# Designing a minibinder against a Vibrio vulnificus DUF7674 family protein

The target was a DUF7674 family protein from Vibrio vulnificus.

Target sequence: MKRSISSASFILQLIEVVPELRVVYDEHIADYDELLEHVFMADVTRFAECLFAQKSHSDTLSRLIMFIDKAYSSDDEELKELISVSFLENISKKDNTYLEFISLLSPELKLELSKYD

Starting binder: MRPRLREELAGVLERAGLSDSYEYLLRLAAEAAEDPEEAAEAHEEFLEEKAEKKGLSPKVIFKLIDLMDILTGVQSFREEQDRFRAEIRKAAR

Folding the sequences together gives this model.
Amino acid sequence: MKRSISSASFILQLIEVVPELRVVYDEHIADYDELLEHVFMADVTRFAECLFAQKSHSDTLSRLIMFIDKAYSSDDEELKELISVSFLENISKKDNTYLEFISLLSPELKLELSKYD
Amino acid sequence: MRPRLREELAGVLERAGLSDSYEYLLRLAAEAAEDPEEAAEAHEEFLEEKAEKKGLSPKVIFKLIDLMDILTGVQSFREEQDRFRAEIRKAAR
Repeated sequence: MKRSISSASFILQLIEVVPELRVVYDEHIADYDELLEHVFMADVTRFAECLFAQKSHSDTLSRLIMFIDKAYSSDDEELKELISVSFLENISKKDNTYLEFISLLSPELKLELSKYD
Repeated sequence: MRPRLREELAGVLERAGLSDSYEYLLRLAAEAAEDPEEAAEAHEEFLEEKAEKKGLSPKVIFKLIDLMDILTGVQSFREEQDRFRAEIRKAAR
């Protein structure tokens, strides 16, 4: 059964792949005393957009997007919902870099993102 | 639908003793699409009332604000709640 346990495991694995997210995670726990998966993943969106806007840490951004794409390609519908509702939906369409940022996403992720147009 | 997001909201409400408020908050989120400023004001009044009557910590209040921001998905609602967050942070610290 693919439940919140799978989603929690995903977030821990994401931090292993992208250790730079540890600061974001630690701040989240300090703020809430627990992991709120949807709130955390919205902060991951902010982190990714910040990396892209700075044109720095491109390896970090690549590892992040690749891992999210791998997770979205799974058969775990609850994990796919988390990525869609919290990561993809929260991408800022107002940024002048929006089209360039979303070009980094796989075709599957772009298709899902298009549902929020 | 967003059943996982709704489950997370319900869990926070249950742990705070606010399970009977779940349907009300879902209705506020739906209302935010048409009148985000009125929905945000109602959400603020709800949080103030429950904070007083239930003794909610600032952390619980922030959880509810942030989950409602995601559930509504409406920029105007989020912007109104930014002011409210600032007021709570000032009062708590």

All structures and binding effects here were model predictions, and experiments might show something different.

## Step 1: T to S at position 72

Binder T72, in helix 4, had no lasting contact with the target. The serine variant was expected to bind about as avidly as the starting design, which remained the reference. S72 made no steady contact either, so the lost methyl group probably mattered little.

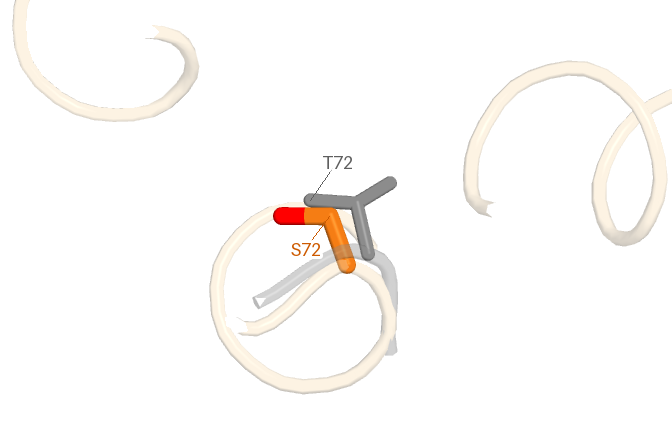
T to S at position 72, with no target residue near enough to draw; close-ups show old side chains gray, new ones orange and target residues blue. The close-ups each come from a single predicted structure, whose polar contacts are dashed; a bond that most other predictions lack is treated as absent in the text.

## Step 2: R to V at position 4, D to E at 66, L to P at 67

In helix 1, binder R4 formed salt bridges with target E37 and E78 and touched S7, H38 and E81. In helix 4, D66 hydrogen-bonded to target Y32 and, like L67, lay against V39.

Per the model, these substitutions greatly impaired recognition. The variant could not be placed reliably. Proline may have disrupted helix 4, but the effects were inseparable.

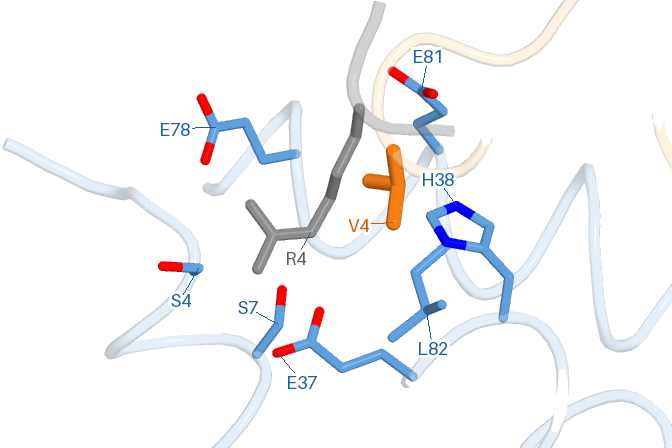
R to V at position 4, overlaid on the reference pose near target E37, H38, E78 and E81.

## Step 3: R to Q at position 4, D to K at 66

This step again replaced binder R4, which paired with target E37 and E78, and D66, the partner of target Y32. The pair was predicted to weaken binding sharply, leaving no trustworthy pose. Either lost salt bridges or the charge reversal beside Y32 could have been responsible.

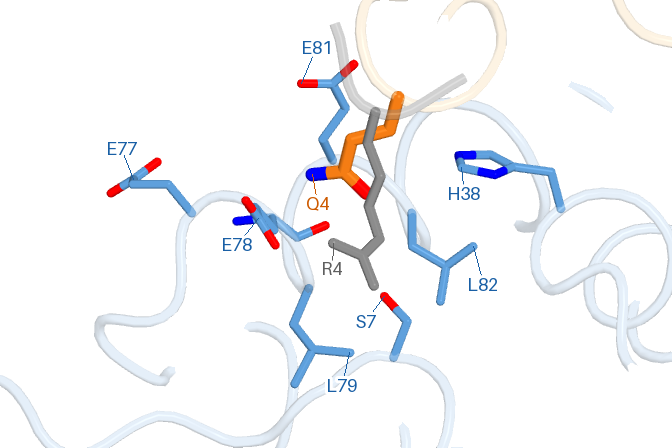
R to Q at position 4, with target S7, H38, E78 and E81.

## Step 4: L to Q at position 5, E to K at 8, K to Y at 59

Binder L5 rested on target H38. E8 touched target L36 and hydrogen-bonded to H38 and the backbone of E37 and H38, while K59 formed a salt bridge with target D33.

The modelled verdict was a probable large impairment. With the pose uncertain, I could not apportion blame.

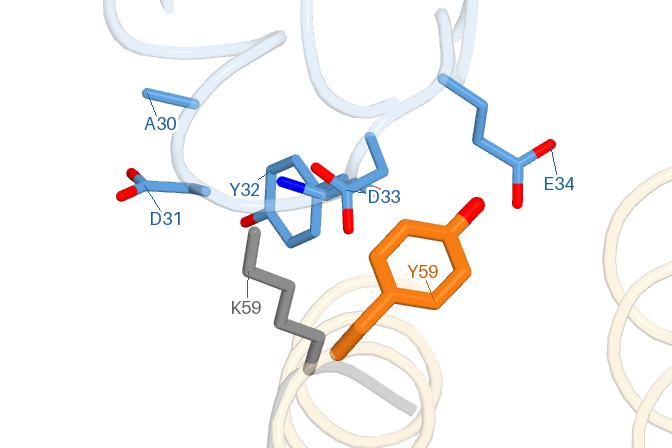
K to Y at position 59, overlaid on the reference pose beside target A30 through E34.

## Step 5: P to R at position 3, E to D at 79

Binder P3 leaned on target E81, and E79, in helix 5, grazed target K94. The variant was expected to bind about as avidly as the reference and was not kept. R3 gained a salt bridge with target E78 and a backbone hydrogen bond to E81, while D79 had no steady partner. An exposed ion pair may have added little over hydration.

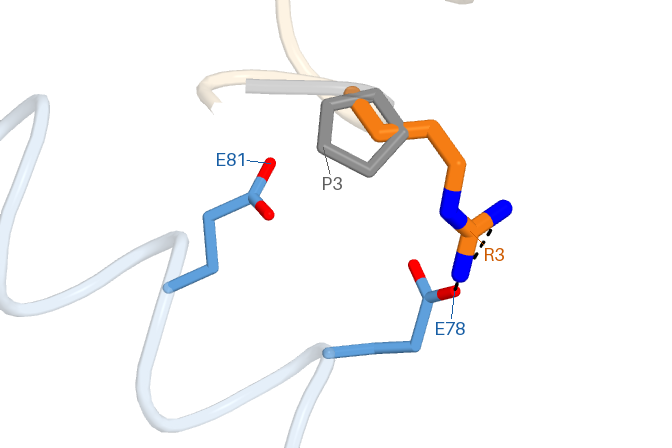
P to R at position 3, with target E78 and E81.

## Step 6: E to I at position 8, R to L at 15, I to L at 70

Binder E8 hydrogen-bonded to target E37 and H38, R15 paired with target E34, and I70 sat against target H38 and V39. Per the model, recognition probably suffered badly. No dependable complex emerged, perhaps because aliphatic side chains could not replace the polar bonds.

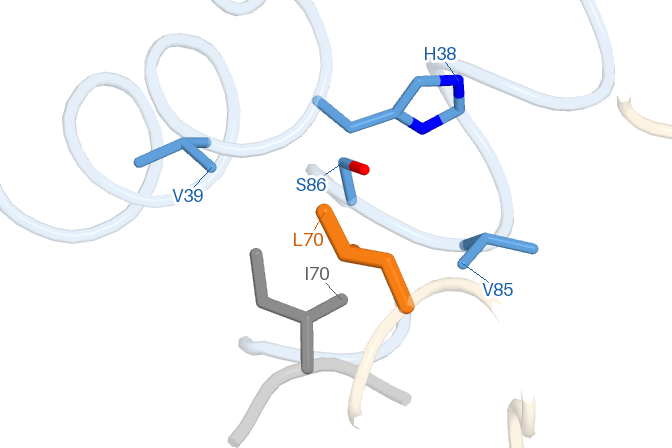
I to L at position 70, with target H38, V39, V85 and S86.

## Step 7: E to L at position 8

Here only binder E8 changed. It had bonded to target E37 and H38 despite lying close to the negative charge of E37.

This substitution alone was predicted to weaken binding greatly, and the pose became unreliable. Leucine might suit target L36, but it cannot accept hydrogen bonds. I inferred that those bonds far outweighed the nearby repulsion.

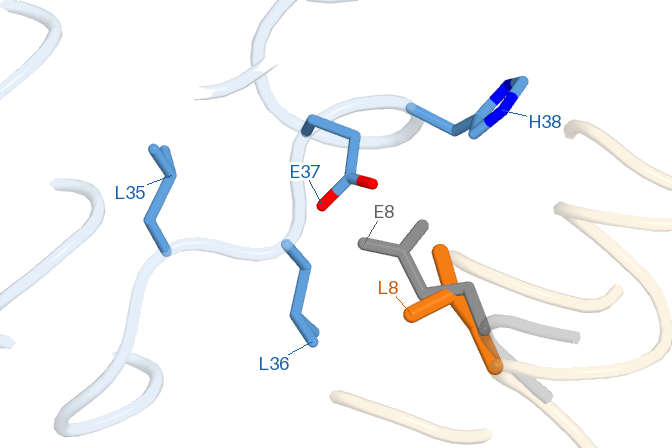
E to L at position 8, with target L35 through H38.

## Step 8: E to R at position 8, R to L at 15, K to R at 63

Besides E8 and its bonds to target E37 and H38, this step replaced binder R15 and K63, both paired with target E34. K63 also lay along target Y32 and L36.

The prediction was a probable severe impairment, without a credible pose. Losing the acceptor at position 8 could have sufficed, so the other substitutions remained unjudged.

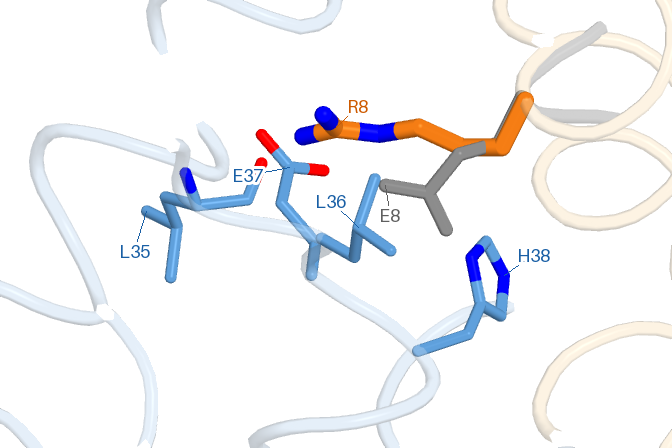
E to R at position 8, overlaid on the reference pose near target L35 through H38.

## Step 9: P to Y at position 3

Binder P3 had only touched target E81. The tyrosine variant was expected to bind about as avidly as the reference, which stayed in place. Y3 made a backbone hydrogen bond to E81 while binder L5 lost its own, apparently an even trade.

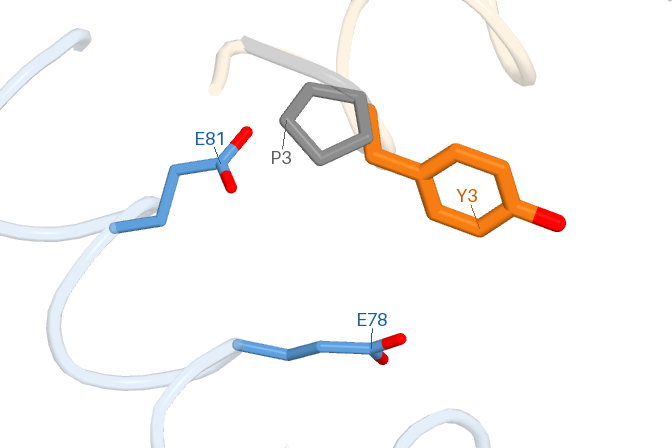
P to Y at position 3, with target E78 and E81.

## Step 10: E to R at position 8, K to P at 59, L to M at 67

Binder E8 held target E37 and H38, K59 paired with target D33, and L67 covered target V39. Per the model, the combination severely impaired recognition. The placement was again doubtful, plausibly through the loss of E8, although a helical proline may have contributed.

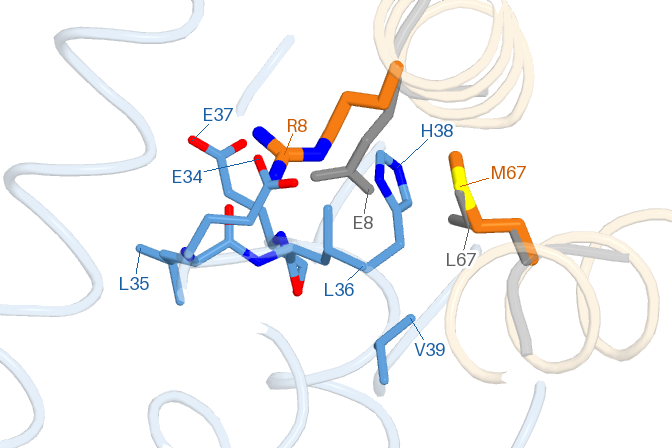
E to R at position 8 and L to M at 67, overlaid on the reference pose near target E34 through V39.

## Step 11: R to G at position 4, E to R at 7, V to Q at 60

Binder R4 bridged target E37 and E78, whereas E7 and V60 had no steady partners. Together the substitutions were predicted to improve binding, and this variant became the reference.

G4 kept the backbone hydrogen bond to target E81, R7 took over the salt bridge with E78, and Q60 stayed clear of the target. Swapping an acid for a base plausibly suited this acidic patch, though no substitution was isolated. R4 was dispensable here, which cast more suspicion on the helix 4 changes in steps 2 and 3.

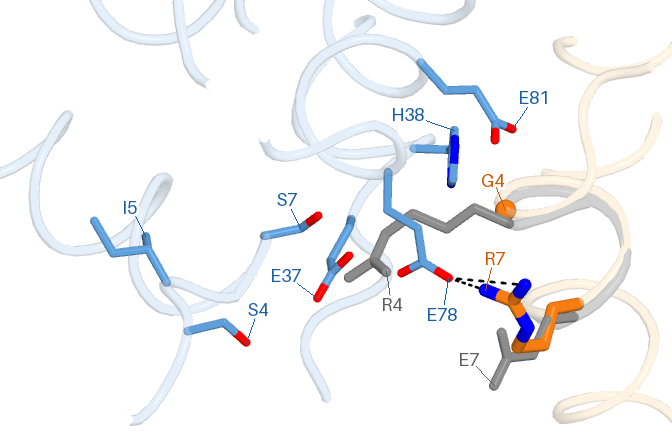
R to G at position 4 and E to R at 7, with target S7, E37, H38, E78 and E81.

## Step 12: M to S at position 1, P to D at 3

Binder M1 had no consistent contact, and P3 rested against target E81. The model indicated a probable improvement, and both substitutions were carried forward.

S1 brushed target E81 and V85, and D3 made a backbone hydrogen bond to E81. Elsewhere, binder E79 paired with target K94, and E8 no longer crowded the charge of target E37. A small shift in seating may have helped, since arginine and tyrosine had made the same backbone bond without a gain.

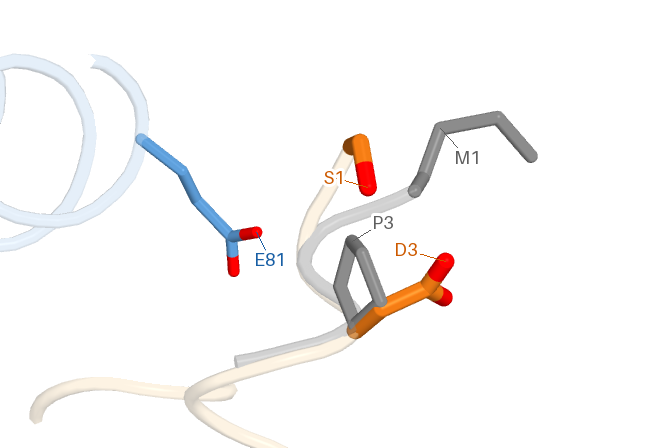
P to D at position 3 and M to S at 1, with target E81.

## Step 13: S to Y at position 1, E to T at 8, K to H at 63

Binder S1 skimmed target E81 and V85, E8 bonded to target E37 and H38, and K63 engaged target Y32, E34 and L36. The variant was expected to bind far less avidly than the reference, and its pose was unresolved. Threonine may have been too short to replace E8, and mostly neutral histidine would pair poorly with E34.

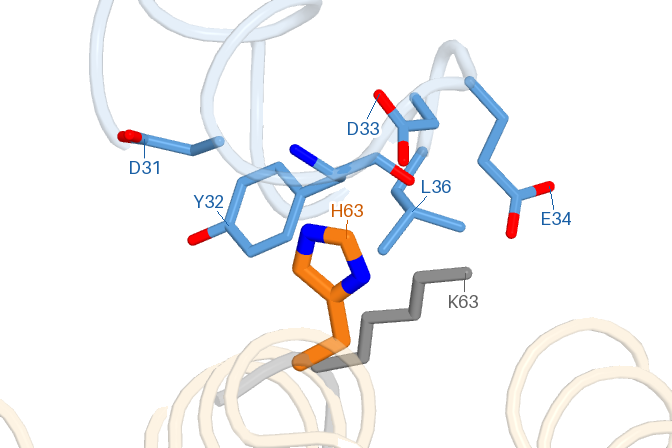
K to H at position 63, overlaid on the reference pose near target Y32, E34 and L36.

## Step 14: G to K at position 4, E to D at 79

Binder G4 made only its backbone bond to target E81, and E79 paired with target K94. Per the model, recognition probably stayed about the same, so the reference stood.

K4 added a salt bridge with target E37 and touched H38 and E78, while D79 preserved the K94 pairing. The cost of ordering and desolvating a lysine may have offset its contacts.

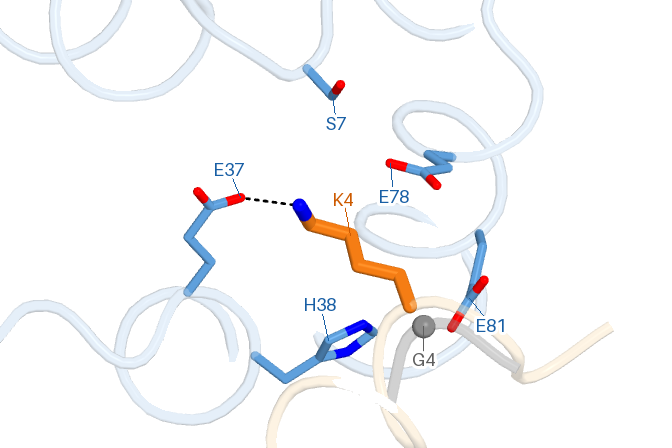
G to K at position 4, with target E37, H38, E78 and E81.

## Step 15: D to E at position 3, E to K at 8, R to Q at 78

Binder D3 made a backbone bond to target E81, E8 bonded to target E37 and H38, and R78 sat near the like charge of target R46. The substitutions were predicted to weaken binding greatly.

E3 kept the backbone bond, binder L5 lost its bond to E81, and Q78 had no steady contact. K8 still touched target L36 and formed a salt bridge with E37, but the glutamate's hydrogen bonds were gone. As in step 7, their loss was the likeliest cause.

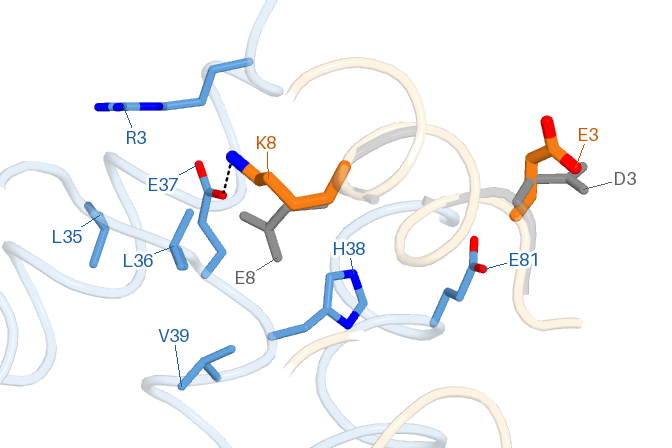
E to K at position 8 and D to E at 3, with target L36, E37, H38 and E81.

## Step 16: F to L at position 62

Binder F62, in helix 4, only grazed target Y32. The computed outcome was a probable improvement, and the variant became the reference.

L62 nestled against target D31 and Y32, and binder R89 and R93 gained salt bridges with D31. Binder L5 and K63 lost backbone-mediated bonds, and K59 lay less closely against D31. The smaller side chain probably let the binder's C-terminal end approach this acidic stretch.

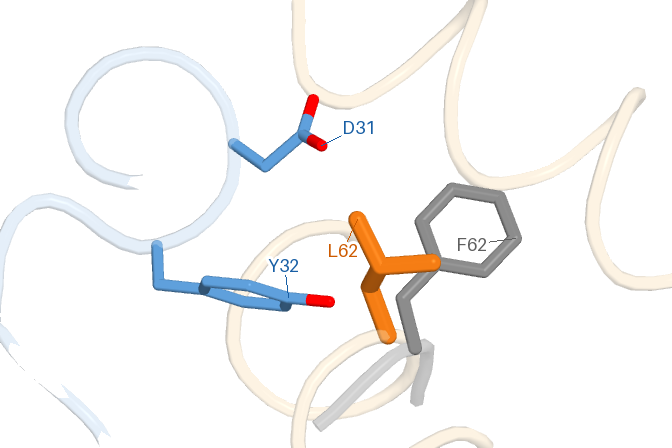
F to L at position 62, with target D31 and Y32.

## What the target wanted from a binder

The best design combined the substitutions from steps 11, 12 and 16. It had a confidently modelled interface and was predicted to bind far better than the start.

Final binder: SRDGLRRELAGVLERAGLSDSYEYLLRLAAEAAEDPEEAAEAHEEFLEEKAEKKGLSPKQILKLIDLMDILTGVQSFREEQDRFRAEIRKAAR

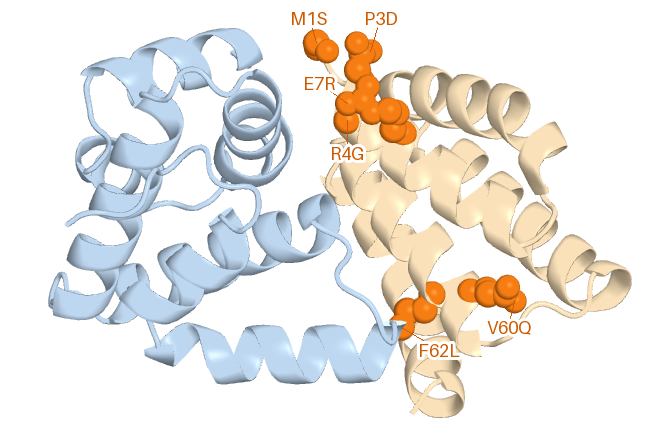
The final complex, target pale blue and binder pale orange, with side chains that differ from the start as orange spheres.

Above all, the predictions favored glutamate at binder position 8, accepting hydrogen bonds around target E37 and H38. Every variant lacking it fared far worse, although only leucine was tried alone.

The favored design met the target's acids with bases: binder R2 with target E89, R7 with E78, R15 and K63 with E34, K59 with D33, and R89 and R93 with D31. Binder L5, L67 and I70 covered target H38 and V39, and D66 hydrogen-bonded to Y32. These roles rested on modelled contacts rather than single substitutions, whereas the preference for leucine over phenylalanine at 62 was isolated.

Binder positions 3 and 4 tolerated varied side chains while their backbone engaged target E81, and extra salt bridges there brought no evident predicted gain. The predictions argued against giving up E8's hydrogen bonds for hydrophobic contact or charge pairing and, less directly, against replacing D66 or putting proline into helix 4.